A methionine in a helical stretch of the target sits at the heart of this site, where both contacting helices of the starting binder reach it. The target is a GPW/gp25 family protein from an uncultured Shewanella species, and the partner is a 68-residue helical minibinder.

Target sequence: MHKSFPFQINQYGHIQEADDDKHLRDMMEQILFTIPGERVNRPEFGCGVQLLVFGSIQAEMLSVKQSMIQIELQKYLGHLMQLQAVNITAHESQLDILIRYLPFVGDQAKEVVFTR

Starting binder: SSDIEYFILDELEYLVEQSEDKNIYEQALKIIKNLKKIADKMPDSPIKDDFREALDKLEKYLEKKLAQ

Structure prediction before any mutation:
């Protein structure tokens, strides 16, 4: 049940906001880490961010991927949230992807970090 | 490896093809600027030339779309 079930301002808003935020984070994870081609019916879906660790990690490549993630998140989730920042930090063989966003349900900026 | 550059270019072309949003076209132009810097660091080769040509072609397409 990813669309709002009956929305009530205060009581259902808090419960619905928590469920909606988990749904947003789950969708962000799918967008970031699905490798294009993995989904037979949607072969172009996904950023495959984890593939960055197999190439030479240059500042320009991190910037490119941050911008592409911003576009993809806006495309799929822009009707549910205002995207505020995407930052990729690479160290050793690990990537941290920070997403700062403002869900339209609720009025408080949120931050999530995905590590791979 | 050259595989990651091909992958990135394919992703960018797809994003542009699926959009009619001028803000996305403007962001794609910024992405192309950075991809050109990456291309300039590649060894001279037909692969570099093909990659650069594809970037120039996409850039021209985006500039045309933004002028409409």
């Amino acid at each position: 049940m990813h669309k709002s079930f009956p929305f009530q301002i205060n009581q259902y808003g808090h419960i619905q906001e928590a469920d909606d935020d988990k749904h947003l984070r789950d969708m962000m994870e799918q967008i970031l880490f699905t490798i294009p081609g993995e989904r037979v019916n949607r072969p172009e879906f996904g950023c495959g961010v984890q593939l960055l660790v197999f190439g030479s990690i240059q500042a320009e490549m991190l910037s490119v991927k941050q911008s592409m993630i911003q576009i993809e998140l806006q495309k799929y989730l822009g009707h549910l949230m205002q995207l505020q920042a995407v930052n990729i930090t690479a160290h050793e063989s690990q990537l941290d992807i920070l997403i700062r966003y403002l869900p339209f349900v609720g009025d408080q900026a949120k931050e999530v970090v995905f590590t791979r | 490896s050259s595989d990651i550059e091909y992958f990135i270019l394919d992703e960018l072309e797809y994003l542009v093809e699926q959009s009619e949003d001028k803000n996305i076209y403007e962001q794609a132009l910024k992405i192309i600027k950075n991809l050109k810097k990456i291309a300039d660091k590649m060894p001279d080769s037909p692969i570099k030339d093909d990659f650069r040509e594809a970037l120039d072609k996409l850039e021209k397409y985006l500039e045309k779309k933004l002028a409409q």

All structures and outcomes here come from computation, and none has been confirmed by experiment.

That methionine is Met68, which shares a hydrophobic strip with the target's Met61, Val64 and Ile71. Polar residues such as Glu60, Gln70, Glu72 and Gln74 line the edges. Each step makes one replacement in the incumbent, meaning the best binder so far.

Step 1 is Asn23→Phe in the binder's second helix, where the asparagine has no steady contact with the target. Placed in the starting design, it seems favorable to predicted binding and is kept. The ring packs against the target's Gln70, Gln74 and Leu83, while binder Asp21 gains a hydrogen bond to Gln74. A few contacts elsewhere go, but covering this unused patch probably outweighs them.

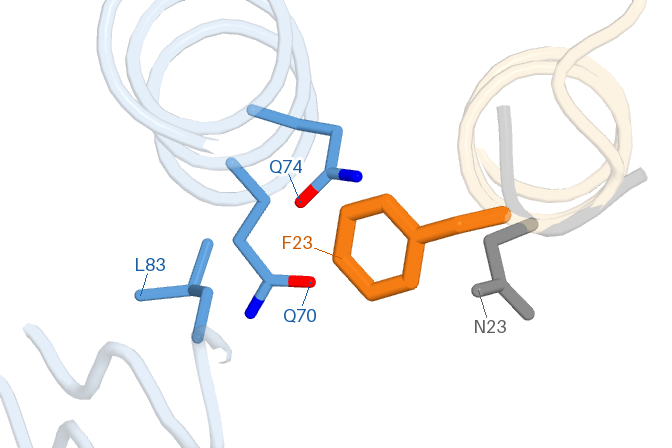
Asn23→Phe beside Gln70, Gln74 and Leu83, with the old side chain gray, the new one orange and target residues blue. Throughout, dashed lines are the polar contacts of just the one model drawn; some don't hold up in repeat predictions, and the text doesn't count them.

Step 2 is Ile38→Gln, farther along that helix, where isoleucine rests on the target's Glu60 and Met61. Benchmarked against the incumbent, the variant ranks far lower for predicted binding and is dropped. No reliable bound arrangement emerges. A polar amide is presumably a poor substitute for hydrocarbon against methionine.

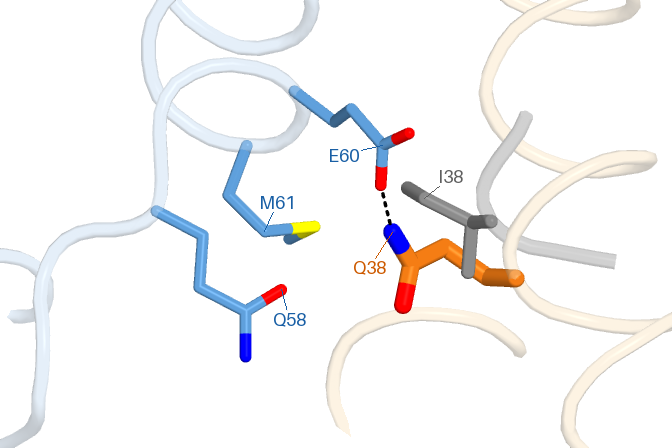
Ile38→Gln with target Gln58, Glu60 and Met61.

Step 3, Asn34→Ser, shortens a second-helix residue that leans on the target's Glu60. The modelled complex seems more loosely bound, so asparagine stays. Serine still touches Glu60 and even adds a hydrogen bond to Ser63, so the contacts don't explain the decline.

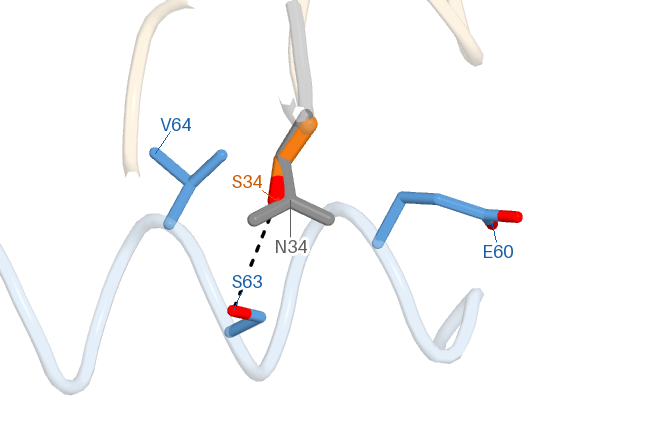
Asn34→Ser with target Glu60, Ser63 and Val64.

Step 4, Glu11→Arg, reverses a charge in the first helix, where the glutamate lies close to the target's similarly charged Glu72. Against the incumbent, it likely wins on predicted binding and is carried forward. Arginine forms a salt bridge with Glu72, packs against Met68 and hydrogen-bonds to the backbone of the target's loop residues Glu44 and Gly46. Turning repulsion into attraction is a plausible reason, helped by a side chain long enough to reach the loop.

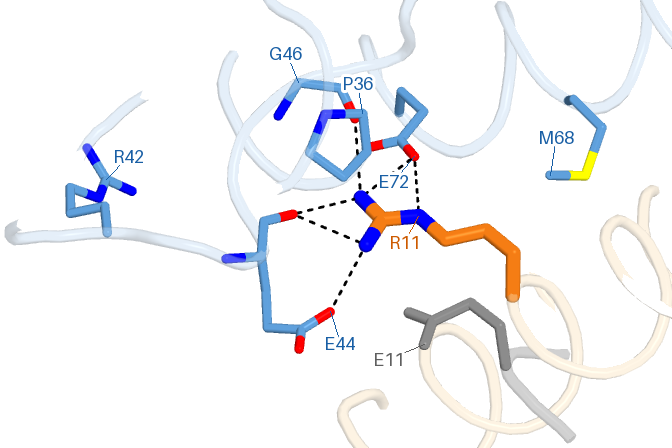
Glu11→Arg with target Glu44, Gly46, Met68 and Glu72.

Step 5 is Gln27→Asn in the second helix. The glutamine hydrogen-bonds to the target's Ser67 and Gln70 and lies against Gln70 and Ile71. The replacement seems inconsequential for predicted binding and is not adopted. The shorter asparagine keeps only the Ile71 contact, which suggests those hydrogen bonds add little net benefit, perhaps because water can satisfy the same groups.

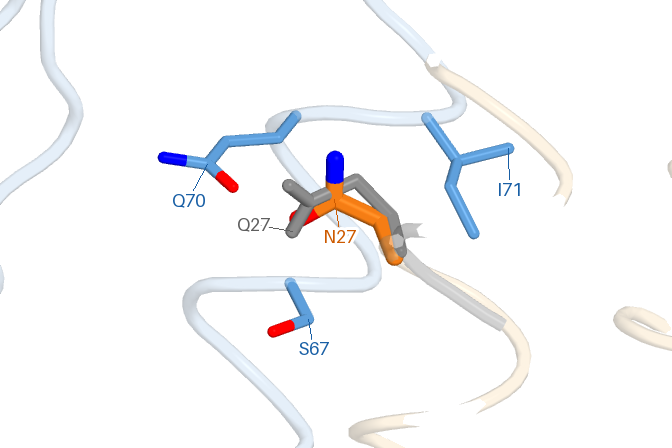
Gln27→Asn with target Ser67, Gln70 and Ile71.

Step 6 is Ala54→Gly in the third helix, where alanine makes no lasting target contact. The variant ranks about level with the incumbent for computed binding, and alanine stays. Glycine is equally remote from the target, which probably explains the tie, although binder Ile24 loses touch with Lys75.

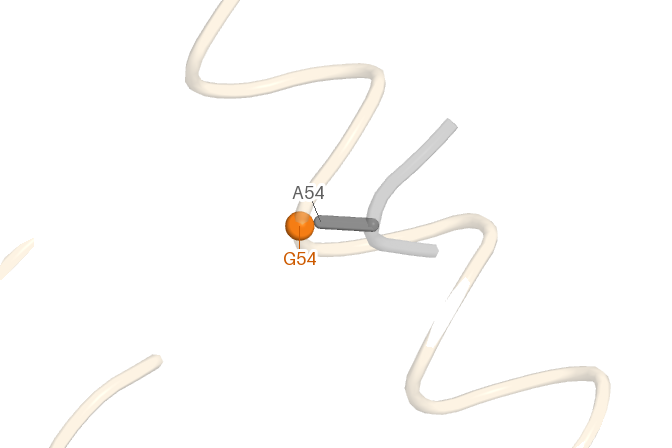
Ala54→Gly, with no target residue near enough to draw.

Step 7, Phe23→Leu, removes the ring that currently lies on the target's Gln70 and Gln74. With leucine, the predicted complex seems more loosely bound, so phenylalanine remains. Leucine finds no stable contact, and binder Gln27 loses its hydrogen bond to Ser67. Hydrophobicity alone apparently isn't enough here.

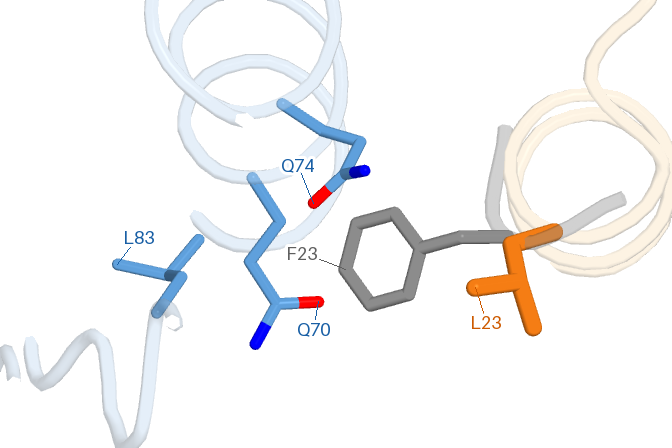
Phe23→Leu with target Gln70, Gln74 and Leu83.

Step 8 is Leu15→Ser in the first helix, where leucine packs against the target's Ile71 and Glu72. It likely beats the incumbent on predicted binding and is carried forward. Serine only grazes Ile71, Glu72 and Lys75, so its own contacts don't account for the gain. Elsewhere, binder Phe23 regains Leu83 and Gln27 settles against Ser67, though Asn34 loses a hydrogen bond to Ser63. Less bulk may let the neighboring helix seat better.

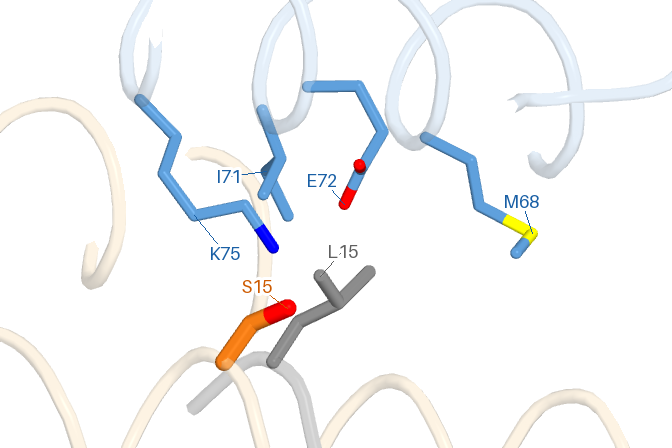
Leu15→Ser with target Met68, Ile71, Glu72 and Lys75.

Step 9 is Ile24→Lys, early in the second helix, where isoleucine nestles among the target's Ile71, Gln74 and Lys75. This seems strongly unfavorable to predicted binding and is rejected. The variant cannot be placed on the target with confidence. Losing the compact hydrophobic shape is a likely cause, and a positive charge beside Lys75 could add to the trouble.

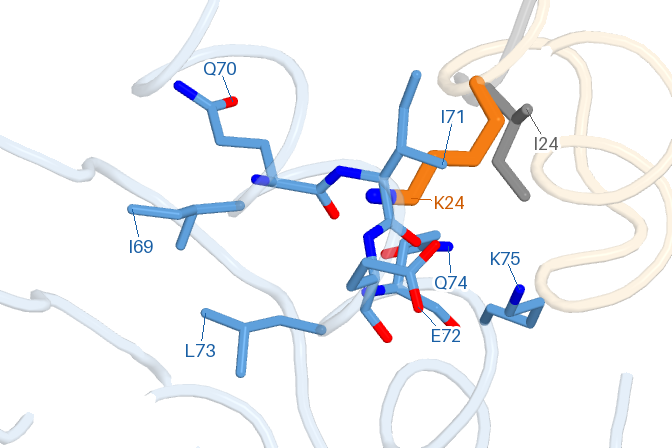
Ile24→Lys laid onto the earlier design's pose, with target Ile71, Gln74 and Lys75.

Step 10 is Ile8→Gln in the first helix, where isoleucine touches the target's Met61, Val64 and Met68. Compared with the incumbent, the variant ranks about equally for modelled binding and is set aside. Glutamine keeps Val64 and trades the methionines for Lys65. The position seems forgiving, perhaps because a side chain here can turn toward the polar edge.

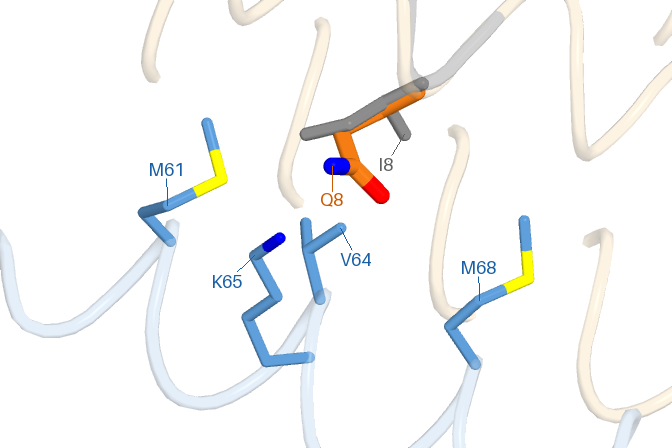
Ile8→Gln with target Met61, Val64, Lys65 and Met68.

Step 11, Leu66→Ile, changes a third-helix residue with no regular target contact. The computed complex seems about as tightly bound, and leucine stays. Isoleucine doesn't reach the target either, so the tie is unsurprising.

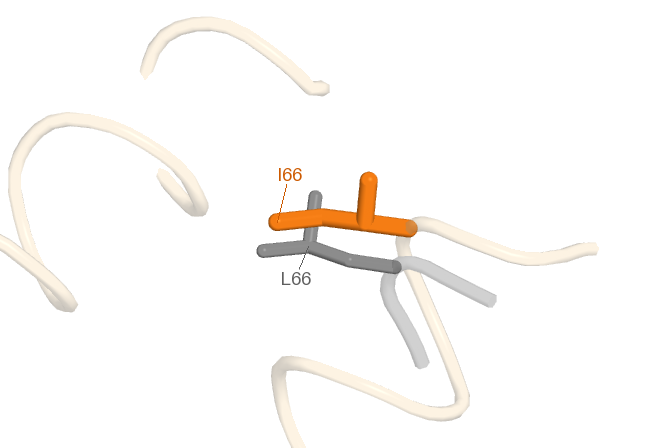
Leu66→Ile, with no target residue within drawing range.

Step 12 is Lys41→Leu at the far end of the second helix, where lysine forms a salt bridge with the target's Glu60. It likely ties with the incumbent on predicted binding and is not kept. Leucine loses the bridge and merely brushes Gln58. Ion pairs at an interface's rim often contribute little, which may be the case here.

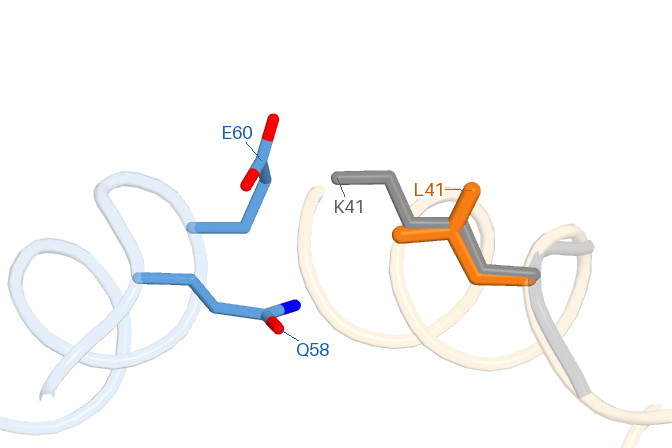
Lys41→Leu with target Gln58 and Glu60.

Step 13, Ile24→Leu, puts an isomer in place of the isoleucine touching the target's Ile71, Gln74 and Lys75. It seems highly unfavorable to predicted binding and is discarded. Leucine holds only Ile71, while binder Asp21 loses its hydrogen bond to Gln74 and Phe23 leaves Leu83. Since both lysine and leucine fare badly, shape probably matters: isoleucine branches next to the backbone, and that fit may position its neighbors too.

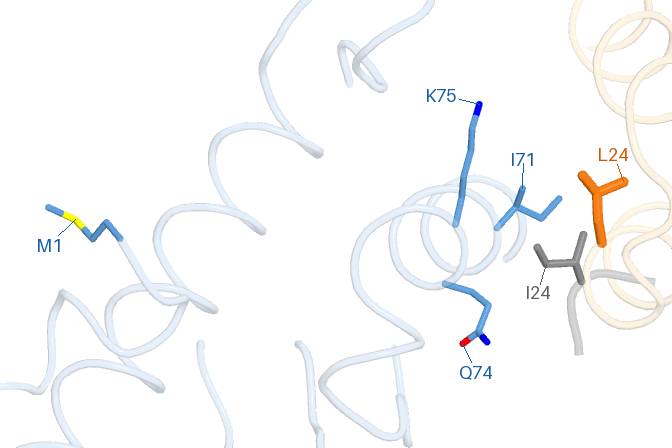
Ile24→Leu with target Ile71, Gln74 and Lys75.

Step 14 is Ile31→Glu in the middle of the second helix, where isoleucine covers the target's Val64, Ser67 and Met68. The variant ranks below the incumbent for predicted binding and is dropped. Glutamate hydrogen-bonds to Ser63 and Ser67 and still touches Val64, but lets go of Met68. The binder's Ile4 and Phe7 gain contacts around target Leu51 and Leu52, while Ile8, Phe23 and Gln27 lose some. These gains apparently don't repay placing a charge against the hydrophobic strip.

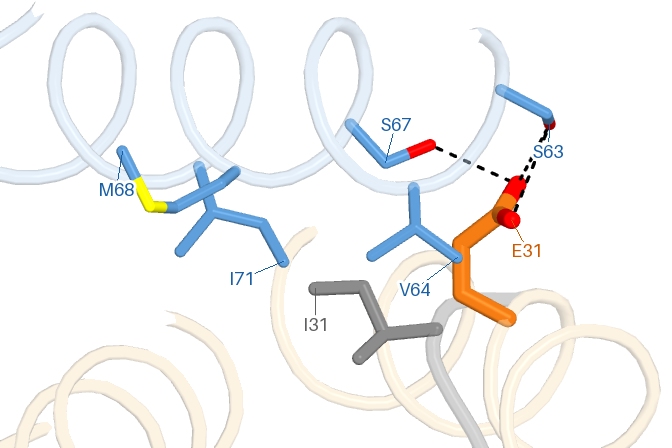
Ile31→Glu with target Ser63, Val64, Ser67 and Met68.

Step 15, Phe23→Gln, replaces the ring now spanning the target's Gln70, Gln74 and Leu83. The modelled complex seems less tightly bound, so the incumbent stands. Glutamine makes only glancing contact with Gln74, though binder Ser15 gains a hydrogen bond to Lys75. A flexible amide probably cannot cover the patch as a broad ring does.

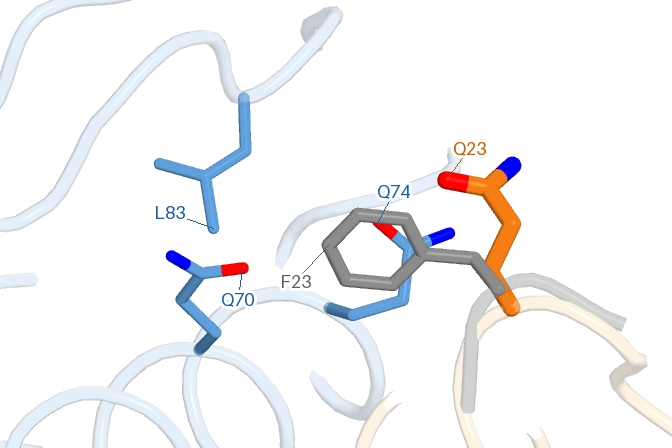
Phe23→Gln with target Gln70, Gln74 and Leu83.

Step 16, Phe23→His, tries a different ring in place of the one on the target's Gln70, Gln74 and Leu83. Against the incumbent, it likely loses on predicted binding and is rejected. The smaller, more polar histidine packs only against Gln74. Taken with asparagine, leucine and glutamine, this suggests the patch rewards a side chain that is large, flat and nonpolar all at once.

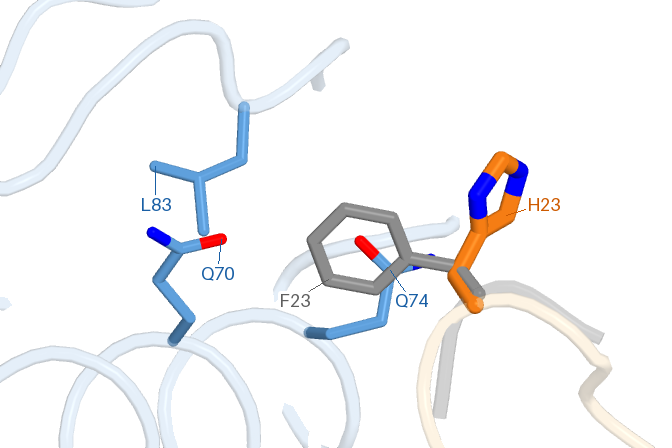
Phe23→His with target Gln70, Gln74 and Leu83.

Step 17 is Ile8→Leu, again replacing the isoleucine on the target's Met61, Val64 and Met68. It seems to make little difference to predicted binding, and isoleucine stays. Leucine retains only Met61. As with glutamine, the exact contacts appear unimportant here, in sharp contrast to the same swap at binder position 24.

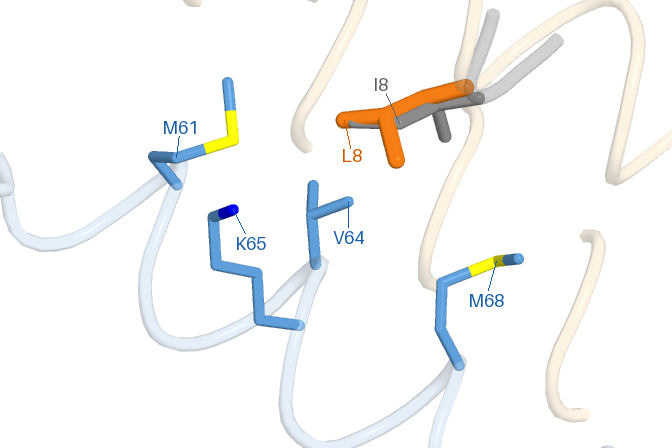
Ile8→Leu with target Met61, Val64, Lys65 and Met68.

Step 18 is Asp21→Leu in the loop before the second helix, where aspartate hydrogen-bonds to the target's Gln74. Benchmarked against the incumbent, the variant ranks far lower for predicted binding and is dropped. No trustworthy pose results. Leucine cannot make that hydrogen bond, and aspartate may also stabilize the start of the helix carrying Phe23 and Ile24. This step cannot separate the two explanations.

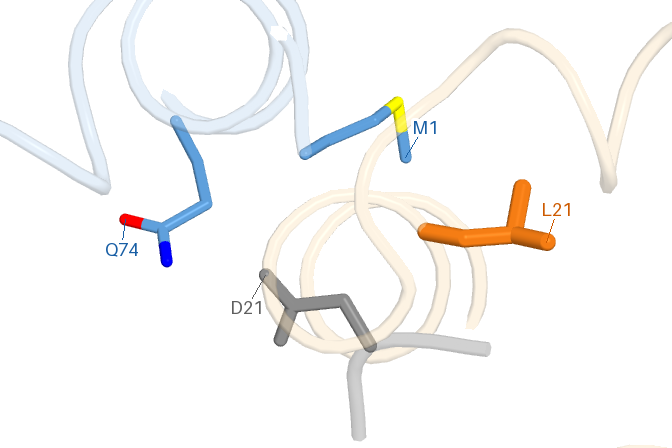
Asp21→Leu laid onto the earlier design's pose, with target Met1 and Gln74.

The best design overall combines Asn23→Phe, Glu11→Arg and Leu15→Ser. It ranks far above the start for predicted binding, and its interface is modelled with confidence.

Final binder: SSDIEYFILDRLEYSVEQSEDKFIYEQALKIIKNLKKIADKMPDSPIKDDFREALDKLEKYLEKKLAQ

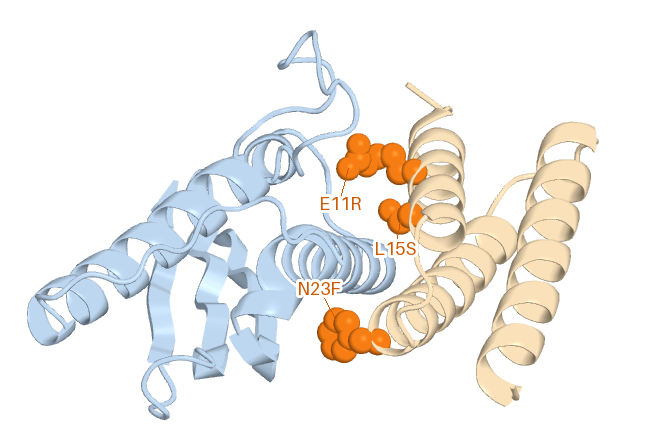
The whole final complex, with the target pale blue, the binder pale orange and the side chains that differ from the start as orange spheres.

The predictions favor a binder that fits closely around the target's Gln74, with aspartate at binder position 21 to hydrogen-bond to it, phenylalanine at 23 to span Gln70, Gln74 and Leu83, and isoleucine at 24 against Ile71 and Lys75. Along the hydrophobic strip, they favor nonpolar side chains such as isoleucine at 31, on Val64 and Met68, and at 38, on Met61. On the first helix, arginine at 11 suits Glu72 and the nearby loop backbone, and a small serine at 15 is preferred to leucine.

Binder positions 8, 27 and 41 tolerate the replacements tried, as do 54 and 66 away from the interface. The things to avoid, by these predictions, are a negative charge at 11, polar or charged groups at 31 and 38, smaller or more polar substitutes for Phe23, leucine at 21, serine at 34, and even a seemingly conservative change of shape at 24.